# Shaping a minibinder for an HxlR family regulator

Our target is an HxlR family transcriptional regulator from Actinomycetes.

Here is the target sequence: MMVSASTAQPTAEVTPRTCDAELTRAFGFLGKRWTGVLMGTLIQGAAGYAELKRALGISDATLTDRLAELTEAGLVARTVDPGPPVTVSYGLTEDGFALSPALEALVTWARHHLKSEDGK

And here is the starting minibinder: SNMAAKILLFMIIFIYAFNDFLQQNPGASDKQLDKFADMLGKALKKQISKKAGKKFAKEAKKVLKKNKDLSDDEAYDKFSEFVLEFFEKLEQ

Computed backbone of the complex, before any changes:
């Protein structure tokens, strides 16, 4: 049984085992519906709102909220091209790309350990 | 810390798998929900233990069917709560 935060203000690696404060924060962030899929889509390149909505099949309300949250967290940048027509694209920041190894590990694990019996 | 990372991995993968399931299976039947729960339980059996896998599948089936009439967002949130709670108790 691990001591939860009682002996030290934790730094990441010495905190209690399962469901510690860092785990709970990571799960709260990455576990929000659509966050991981949206991040994974943007790893492939910047995209416009309509393109993201179409690719994910996500509601306007949810997509708007997720993009706003990711932008406020500094993981996504919104870029406006004034052209005609005015276009808006969303792309990962340097901090956003820092999640790539974690998302890649999740995909790799799922590929090896979660198999669909219907071949899906 | 390695075990903590592994548990986080299971939790995130399971709820991402459920998001994909919801997209692929609008209005899922009890049978489809049972099959999904069994798939996740099978993965835990392989990675942790036969008992953990069977317990997860049994409890997940109840949670998924209890919440089947909720919106996808609400059902997702309920499943996420269950996953966190399950893995917290697994520590014991």
């Amino acid at each position: 049984m691990m001591v939860s935060a009682s002996t030290a203000q934790p730094t990441a690696e010495v905190t209690p085992r399962t469901c510690d404060a860092e785990l709970t924060r990571a799960f709260g962030f990455l576990g929000k519906r659509w966050t991981g899929v949206l991040m994974g889509t943007l790893i492939q390149g910047a995209a416009g709102y309509a393109e993201l909505k179409r690719a994910l099949g996500i509601s306007d309300a949810t997509l708007t909220d997720r993009l706003a949250e990711l932008t406020e967290a500094g993981l996504v940048a919104r870029t406006v091209d004034p052209g005609p027509p005015v276009t808006v694209s969303y792309g990962l920041t340097e901090d956003g790309f820092a999640l790539s190894p974690a998302l890649e590990a999740l995909v790799t694990w799922a590929r090896h350990h979660l198999k669909s019996e219907d071949g899906k | 810390s390695n075990m903590a990372a592994k548990i986080l991995l299971f939790m995130i993968i399971f709820i991402y798998a459920f998001n994909d399931f919801l997209q692929q299976n609008p209005g899922a039947s009890d049978k489809q929900l049972d099959k999904f729960a069994d798939m996740l339980g099978k993965a835990l059996k392989k990675q942790i233990s036969k008992k953990a896998g069977k317990k997860f599948a049994k409890e997940a089936k109840k949670v998924l069917k209890k919440n089947k009439d909720l919106s996808d967002d609400e059902a997702y949130d309920k499943f996420s709560e269950f996953v966190l709670e399950f893995f917290e108790k697994l520590e014991q």

Every structure here is predicted, and every outcome is computed from those modelled interfaces rather than measured.

## Around the target's Phe27 and Arg33

Let's begin in the binder's helix 1, with tyrosine in place of Leu8 and leucine in place of Met11. This design ranks lower than the starting binder, which remains our template, meaning the best design so far. In the template, Leu8 rests against the target's Leu23, Ala26 and Phe27, and Met11 also meets Phe27. The variant has no reliable pose, so we can only suspect that a bulky, hydroxyl-bearing ring or a branched replacement for flexible methionine fits this nonpolar patch poorly.

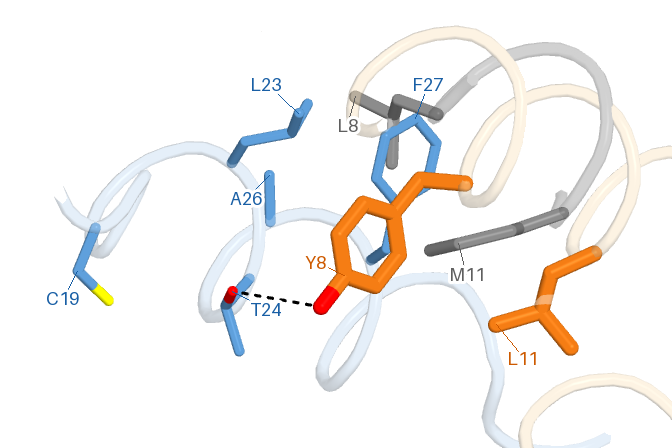
Tyrosine in place of Leu8 and leucine in place of Met11 near the target's Leu23, Ala26 and Phe27, with old side chains gray, new ones orange and target residues blue. These views use one predicted model apiece and draw its polar contacts as dashes; the text counts only contacts that most of the models share.

Over in helix 4, we put glutamate in place of Asp72 and valine in place of Leu84. The calculation disfavors the pair. Asp72 only grazes the target's Arg33, whereas Leu84 leans on its Phe27. The shorter valine may fail to reach that ring, but the new complex is too uncertain to tell us.

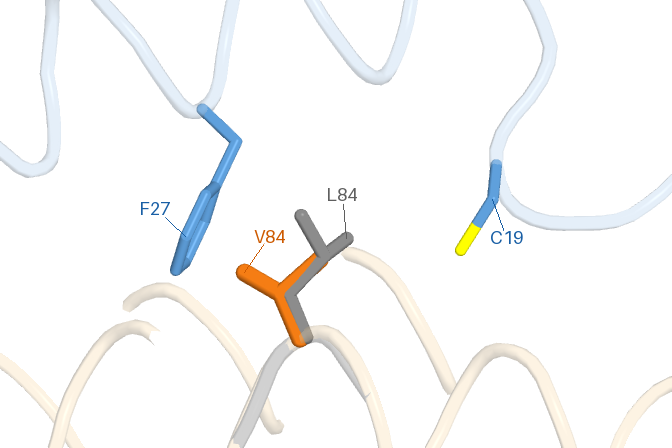
Valine in place of Leu84, laid onto the template's pose, near the target's Cys19 and Phe27.

On the same helix, take glutamate in place of Asp73 and phenylalanine in place of Tyr76. This is a predicted loss. Asp73 forms a salt bridge with the target's Arg33, and Tyr76 hydrogen-bonds to the target backbone at Gly31. Glutamate lengthens the acidic side chain and phenylalanine lacks the hydroxyl, though without a dependable pose we cannot say which matters.

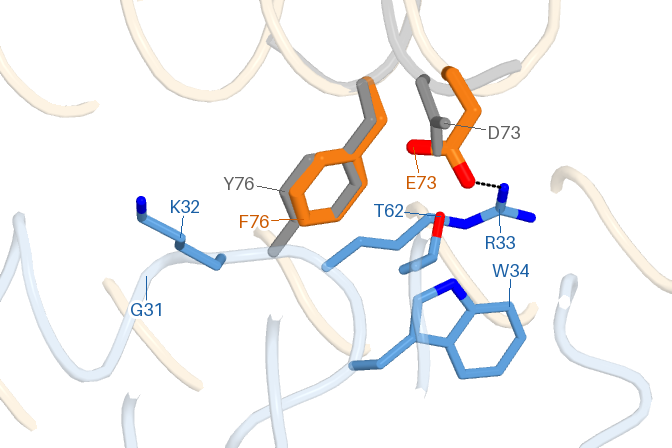
Glutamate in place of Asp73 and phenylalanine in place of Tyr76, beside the target's Gly31, Lys32 and Arg33.

What about tyrosine in place of Ile12, in helix 1? It ranks lower. Ile12 sits among the target's Phe27, Leu30 and Leu106, and the variant cannot be placed with confidence. A large ring with a polar tip is probably hard to accommodate among these greasy neighbours.

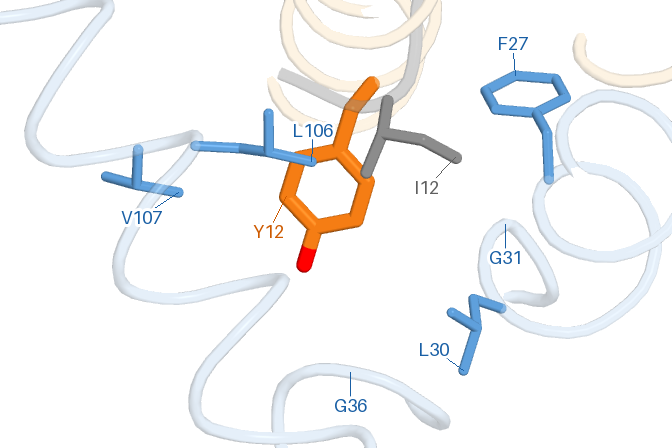
Tyrosine in place of Ile12, among the target's Phe27, Leu30 and Leu106.

One turn along, we put valine in place of Ile15. The design ranks far higher and becomes the template. Valine is one carbon smaller, yet it touches the same target residues, Phe27 and Gly31. Elsewhere, the binder's Ile12 leaves Phe27, and its Gln47 loses a hydrogen bond to the target's His113. These contacts don't explain the gain, although a smaller side chain might let the helices settle together more comfortably.

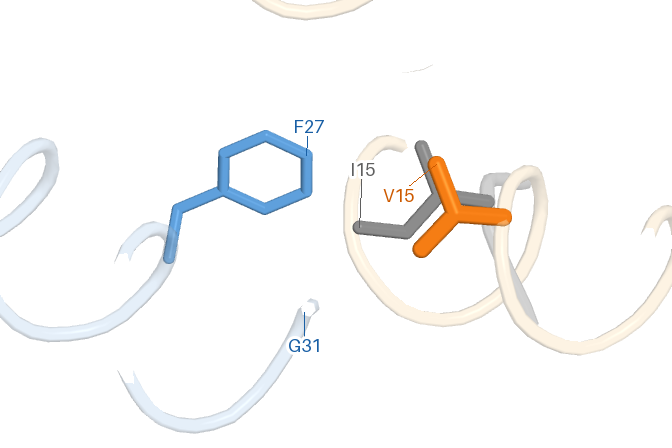
Valine in place of Ile15, facing the target's Phe27 and Gly31.

## Helix 4 and the target helix opposite

Now consider isoleucine in place of Ser80 and lysine in place of Glu91. We get a large predicted loss. Ser80 brushes the target's Phe27 and Gly31, and isoleucine packs against that phenylalanine. Lysine removes a negative charge near the target's Asp20 but hardly touches its Cys19. Neither change looks harmful locally. The binder's Asp73 does lose a hydrogen bond to the target's Thr62, which may signal a shift of helix 4.

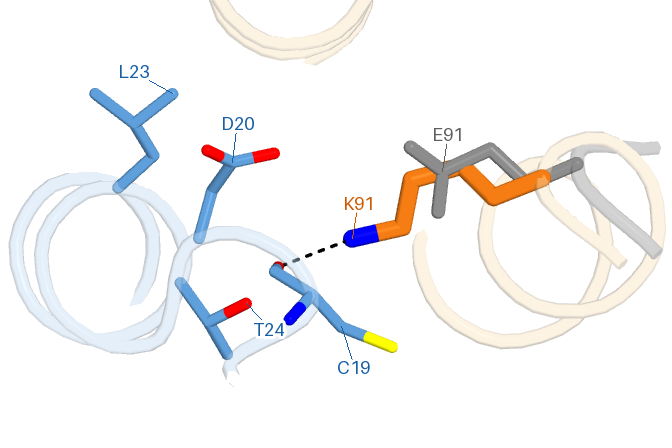
Lysine in place of Glu91, near the target's Cys19 and Asp20.

Next come leucine in place of Glu88 and methionine in place of Glu91. The calculation favors this design, and we carry both forward. Glu88 only skims the target's Thr24, while leucine rests on its Asp20. Met91 lightly touches the target's Cys19, Asp20 and Leu23, and the binder's Leu84 gains contact with Thr24. Removing acids near an aspartate plausibly eases repulsion and allows closer packing, though the credit belongs to the pair.

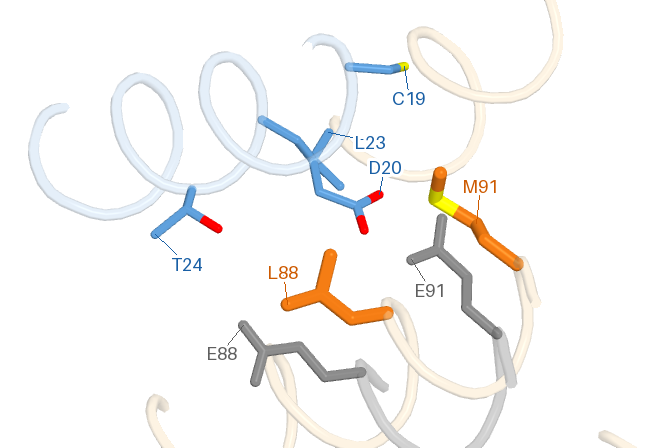
Leucine in place of Glu88 and methionine in place of Glu91, by the target's Cys19, Asp20, Leu23 and Thr24.

With isoleucine in place of Phe10 and tryptophan in place of Ser80, the design ranks lower. In helix 1, position 10 lets go of the target's Trp109. Where Ser80 meets only the target's Phe27, tryptophan hydrogen-bonds to that residue's backbone and also spreads over Gly28, Gly31 and Lys32. Notice that a broader footprint is no guarantee of a predicted gain.

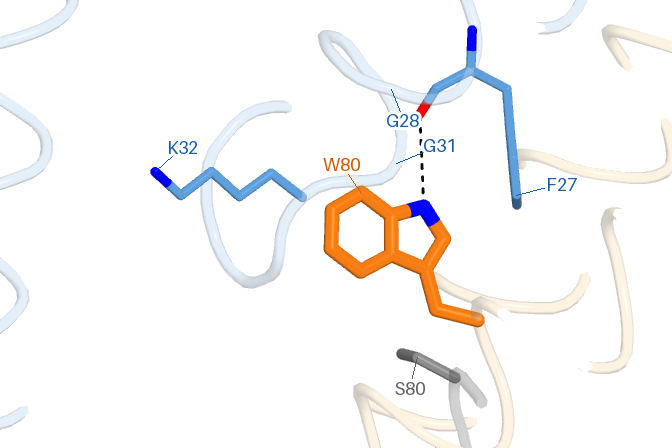
Tryptophan in place of Ser80, over the target's Phe27, Gly28, Gly31 and Lys32.

## The middle of helix 1

Let's try glutamine in place of Met11 and valine in place of Tyr16. This is strongly disfavored by the calculation. Met11 covers the target's Leu23 and Phe27, while Tyr16 lies against its Leu30 and Gly36 and hydrogen-bonds to the Leu30 backbone. No trustworthy pose emerges. Glutamine brings polarity to a greasy patch and valine lacks tyrosine's reach and hydroxyl, so either could be responsible.

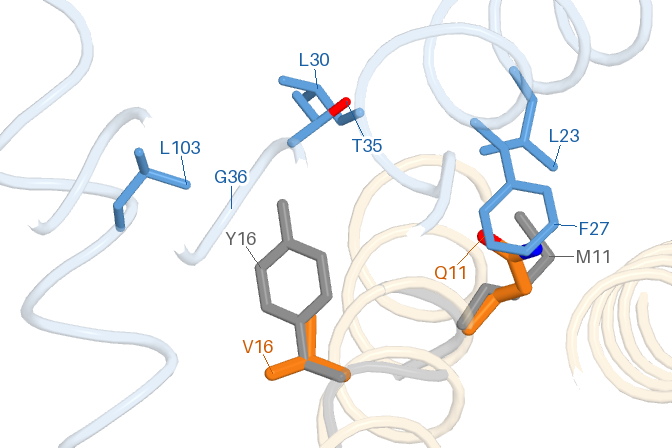
Glutamine in place of Met11 and valine in place of Tyr16, laid onto the template's pose, with the target's Leu23, Phe27, Leu30 and Gly36.

Here is isoleucine in place of Phe10 on its own. It ranks about the same, and the template stays. The contact with the target's Trp109 disappears, as does a hydrogen bond from the binder's Gln23 to the target's Arg33. So the ring at position 10 seems dispensable, which points to tryptophan at 80 as the likely trouble in the earlier pair.

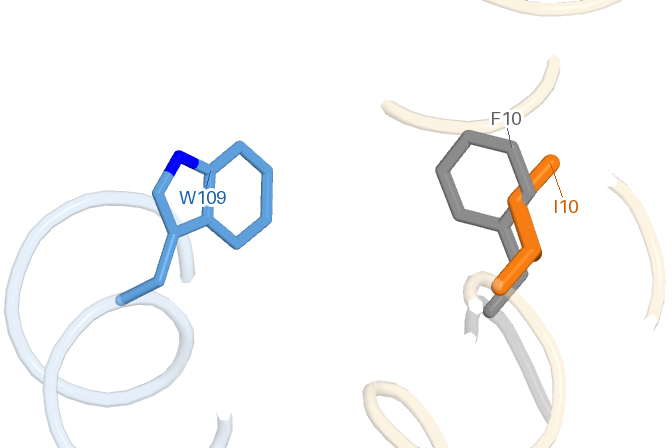
Isoleucine in place of Phe10, beside the target's Trp109.

Now we put leucine in place of Ile12 and alanine in place of Ile13. That is a predicted gain, and our new template. Leucine keeps the target's Leu30 and Leu106 and reaches its Phe27 too. Alanine gives up the target's Leu106, Ala110 and Leu114, retaining only Trp109, while the binder's Tyr16 picks up Leu106. Moving a branch at one position and trimming its neighbour may seat the helix better, but we cannot separate their effects.

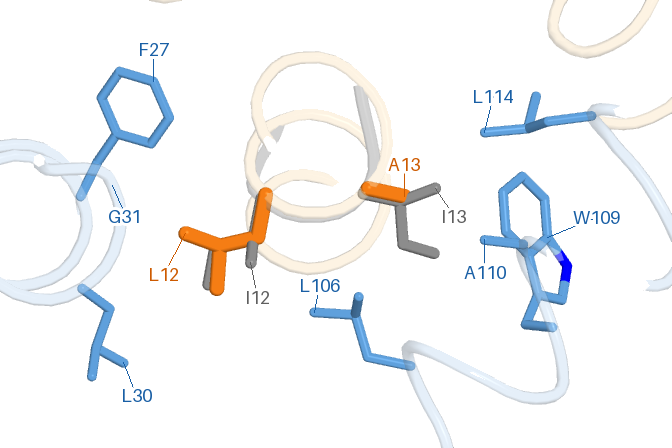
Leucine in place of Ile12 and alanine in place of Ile13, with the target's Phe27, Leu30, Leu106 and Trp109.

Suppose we use methionine in place of Tyr16 and glutamate in place of Tyr76. The design ranks far lower. Both tyrosines hydrogen-bond to the target backbone, Tyr16 at Leu30 and Tyr76 at Gly31, and both contribute packing. The variant finds no convincing pose, perhaps because neither replacement offers a ring or a hydroxyl donor.

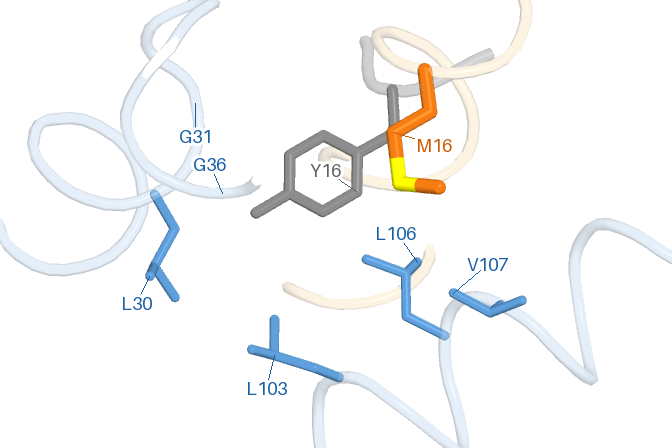
Methionine in place of Tyr16, near the target's Leu30, Gly36 and Leu106.

And isoleucine in place of Tyr16, alone? The calculation disfavors it. Tyrosine bonds to the target's Leu30 backbone and nestles against its Gly36 and Leu106, whereas isoleucine holds no consistent contact. Being hydrophobic appears insufficient here, and the position probably needs tyrosine's length, its hydroxyl, or both.

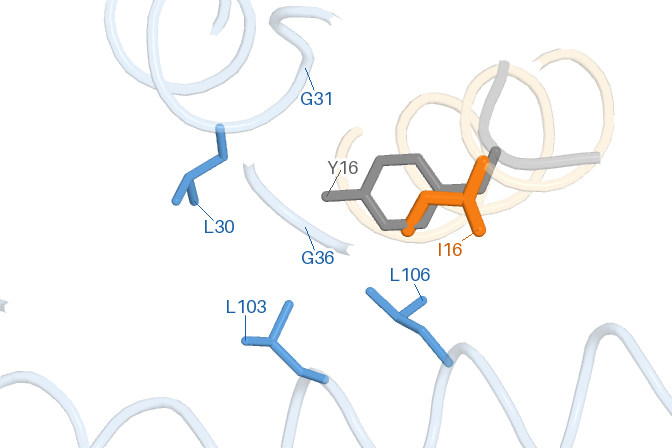
Isoleucine in place of Tyr16, near the target's Leu30, Gly36 and Leu106.

## The flanking helices

Our next design has isoleucine in place of Phe10 and lysine in place of Ser80. It ranks higher, so both mutations join the template. This time Ile10 keeps the contact with the target's Trp109. Lysine extends beyond serine's contact with the target's Phe27 to lie along Gly28 and Gly31, hydrogen-bonding to the Gly28 backbone. The binder's Ala43 also meets the target's His113. Since Ile10 alone changes little in an earlier template, lysine is the likelier contributor. Its slim, flexible chain may suit the backbone exposed by those glycines better than isoleucine or tryptophan does.

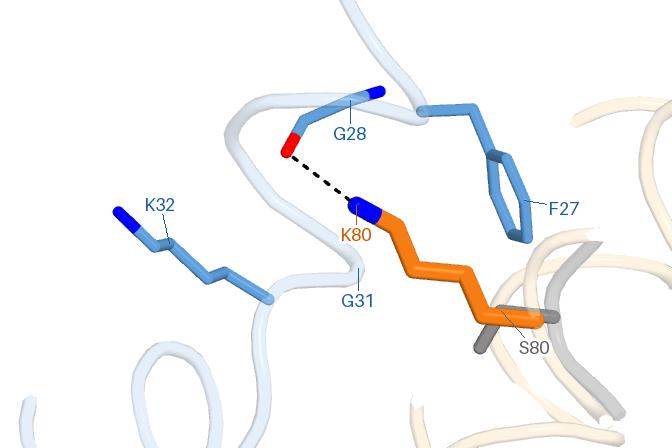
Lysine in place of Ser80, along the target's Phe27, Gly28 and Gly31.

Further along helix 4, methionine in place of Leu88 leaves the ranking essentially unchanged, and we keep leucine. The side chain trades the target's Asp20 for its Leu23, while the binder's Leu84 loses touch with the target's Thr24. Those changes may simply balance out.

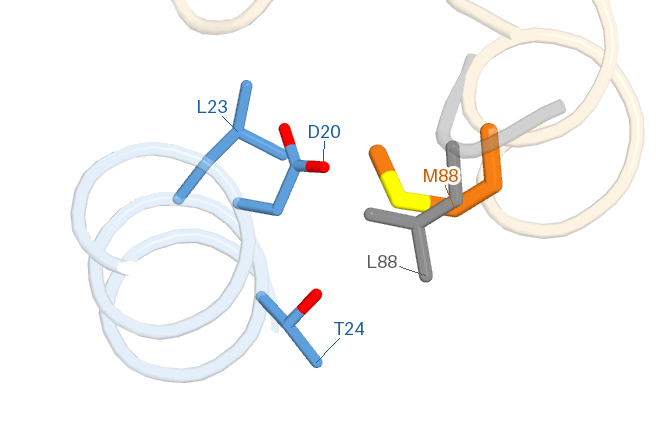
Methionine in place of Leu88, by the target's Asp20, Leu23 and Thr24.

Then we have phenylalanine in place of Leu40, in helix 2, and phenylalanine in place of Tyr76. The calculation shows no real preference, so neither is kept. Position 40 still touches the target's Leu114, and the binder's Ala13 gains the target's Leu106. Phe76 stays against the target's Lys32 and Arg33 but loses the hydrogen bond to Gly31. That bond looks optional here, unless Phe40 compensates, which casts some suspicion on glutamate at 73 in the earlier pairing.

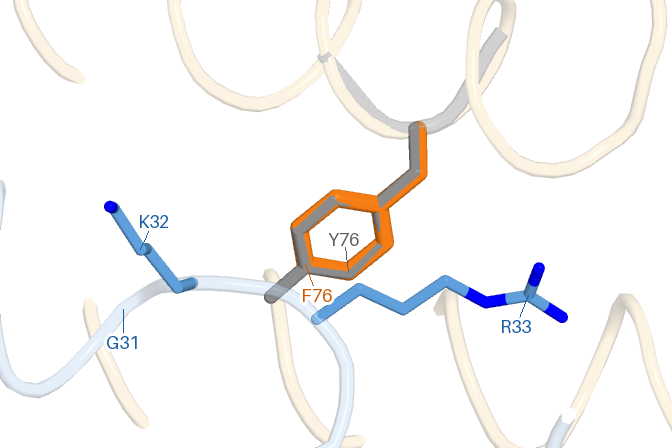
Phenylalanine in place of Tyr76, against the target's Gly31, Lys32 and Arg33.

## Helix 1 between the target's Trp109 and Arg33

Take isoleucine in place of Ala13 and glutamate in place of Asn19. The result is a large predicted loss. Locally, things look attractive: isoleucine adds the target's Leu106 to Trp109, and glutamate exchanges a hydrogen bond with the target's Arg33 for a salt bridge while also touching Trp34. But the binder's Leu9 loses the target's Ala105 and Trp109, and the binder's Phe14 loses Trp109 too. Bulk at 13 may prop its neighbours away, though glutamate could share the blame.

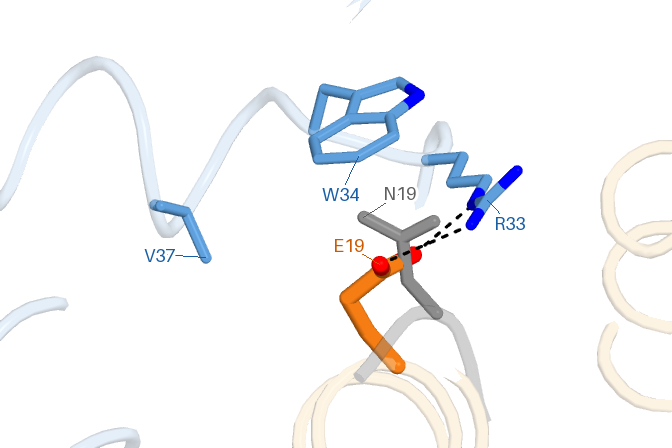
Glutamate in place of Asn19, near the target's Arg33, Trp34 and Val37.

With methionine in place of Ala13 and tyrosine in place of Met91, the design ranks lower. Met13 still touches the target's Trp109, but Tyr91 gives up methionine's contact with the target's Leu23 and finds no stable partner. The binder's Leu9 and Phe14 lose the same contacts as in the previous design. That repetition supports crowding at 13, although neither design isolates it.

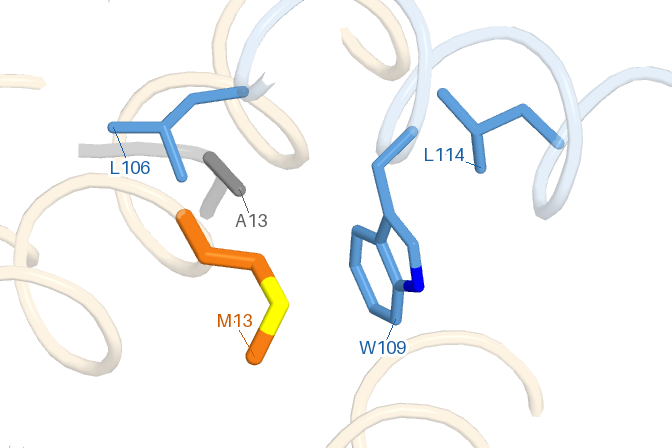
Methionine in place of Ala13, beside the target's Leu106, Trp109 and Leu114.

## The whole interface

Our best design overall is the one that introduces Ile10 and Lys80, on top of Leu12, Ala13, Val15, Leu88 and Met91. It ranks far higher than the start, and its interface is predicted with confidence.

Here is its sequence: SNMAAKILLIMLAFVYAFNDFLQQNPGASDKQLDKFADMLGKALKKQISKKAGKKFAKEAKKVLKKNKDLSDDEAYDKFKEFVLEFFLKLMQ

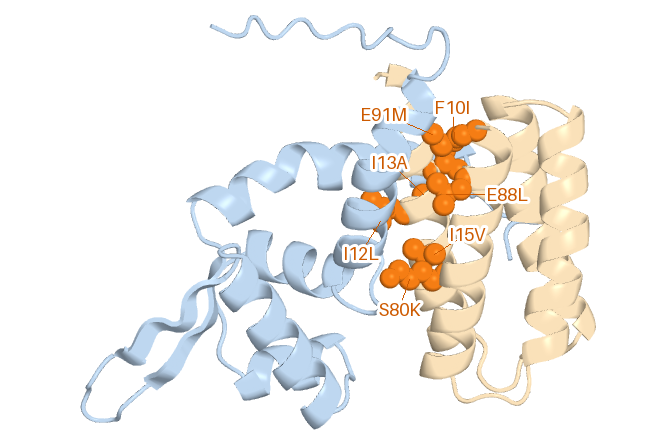
The final complex, with the target pale blue, the binder pale orange and side chains that differ from the start as orange spheres.

So what does this target want? The predictions favor a closely fitted, largely nonpolar helix 1. The binder's Leu8, Met11, Leu12 and Val15 gather around the target's Phe27, while its Leu9, Ala13 and Phe14 meet the target's Trp109. Single mutations give the clearest lessons: valine over isoleucine at 15, an aliphatic side chain over tyrosine at 12, and tyrosine at 16 to reach the target backbone.

Around that core, the favored design meets the target's Arg33 with Asn19, Gln23 and Asp73. Paired mutations suggest a small residue at 13, an aromatic ring at 76, lysine at 80, and nonpolar side chains at 88 and 91. Positions 10 and 88 tolerate the hydrophobic swaps we see here.

The predictions argue against shortening Tyr16 and, more tentatively, against bulk at 13, isoleucine or tryptophan at 80, and acids near the target's Asp20. When you enlarge a side chain, watch its neighbours, because the calculation appears to favor the fit of the whole helix over any one added contact.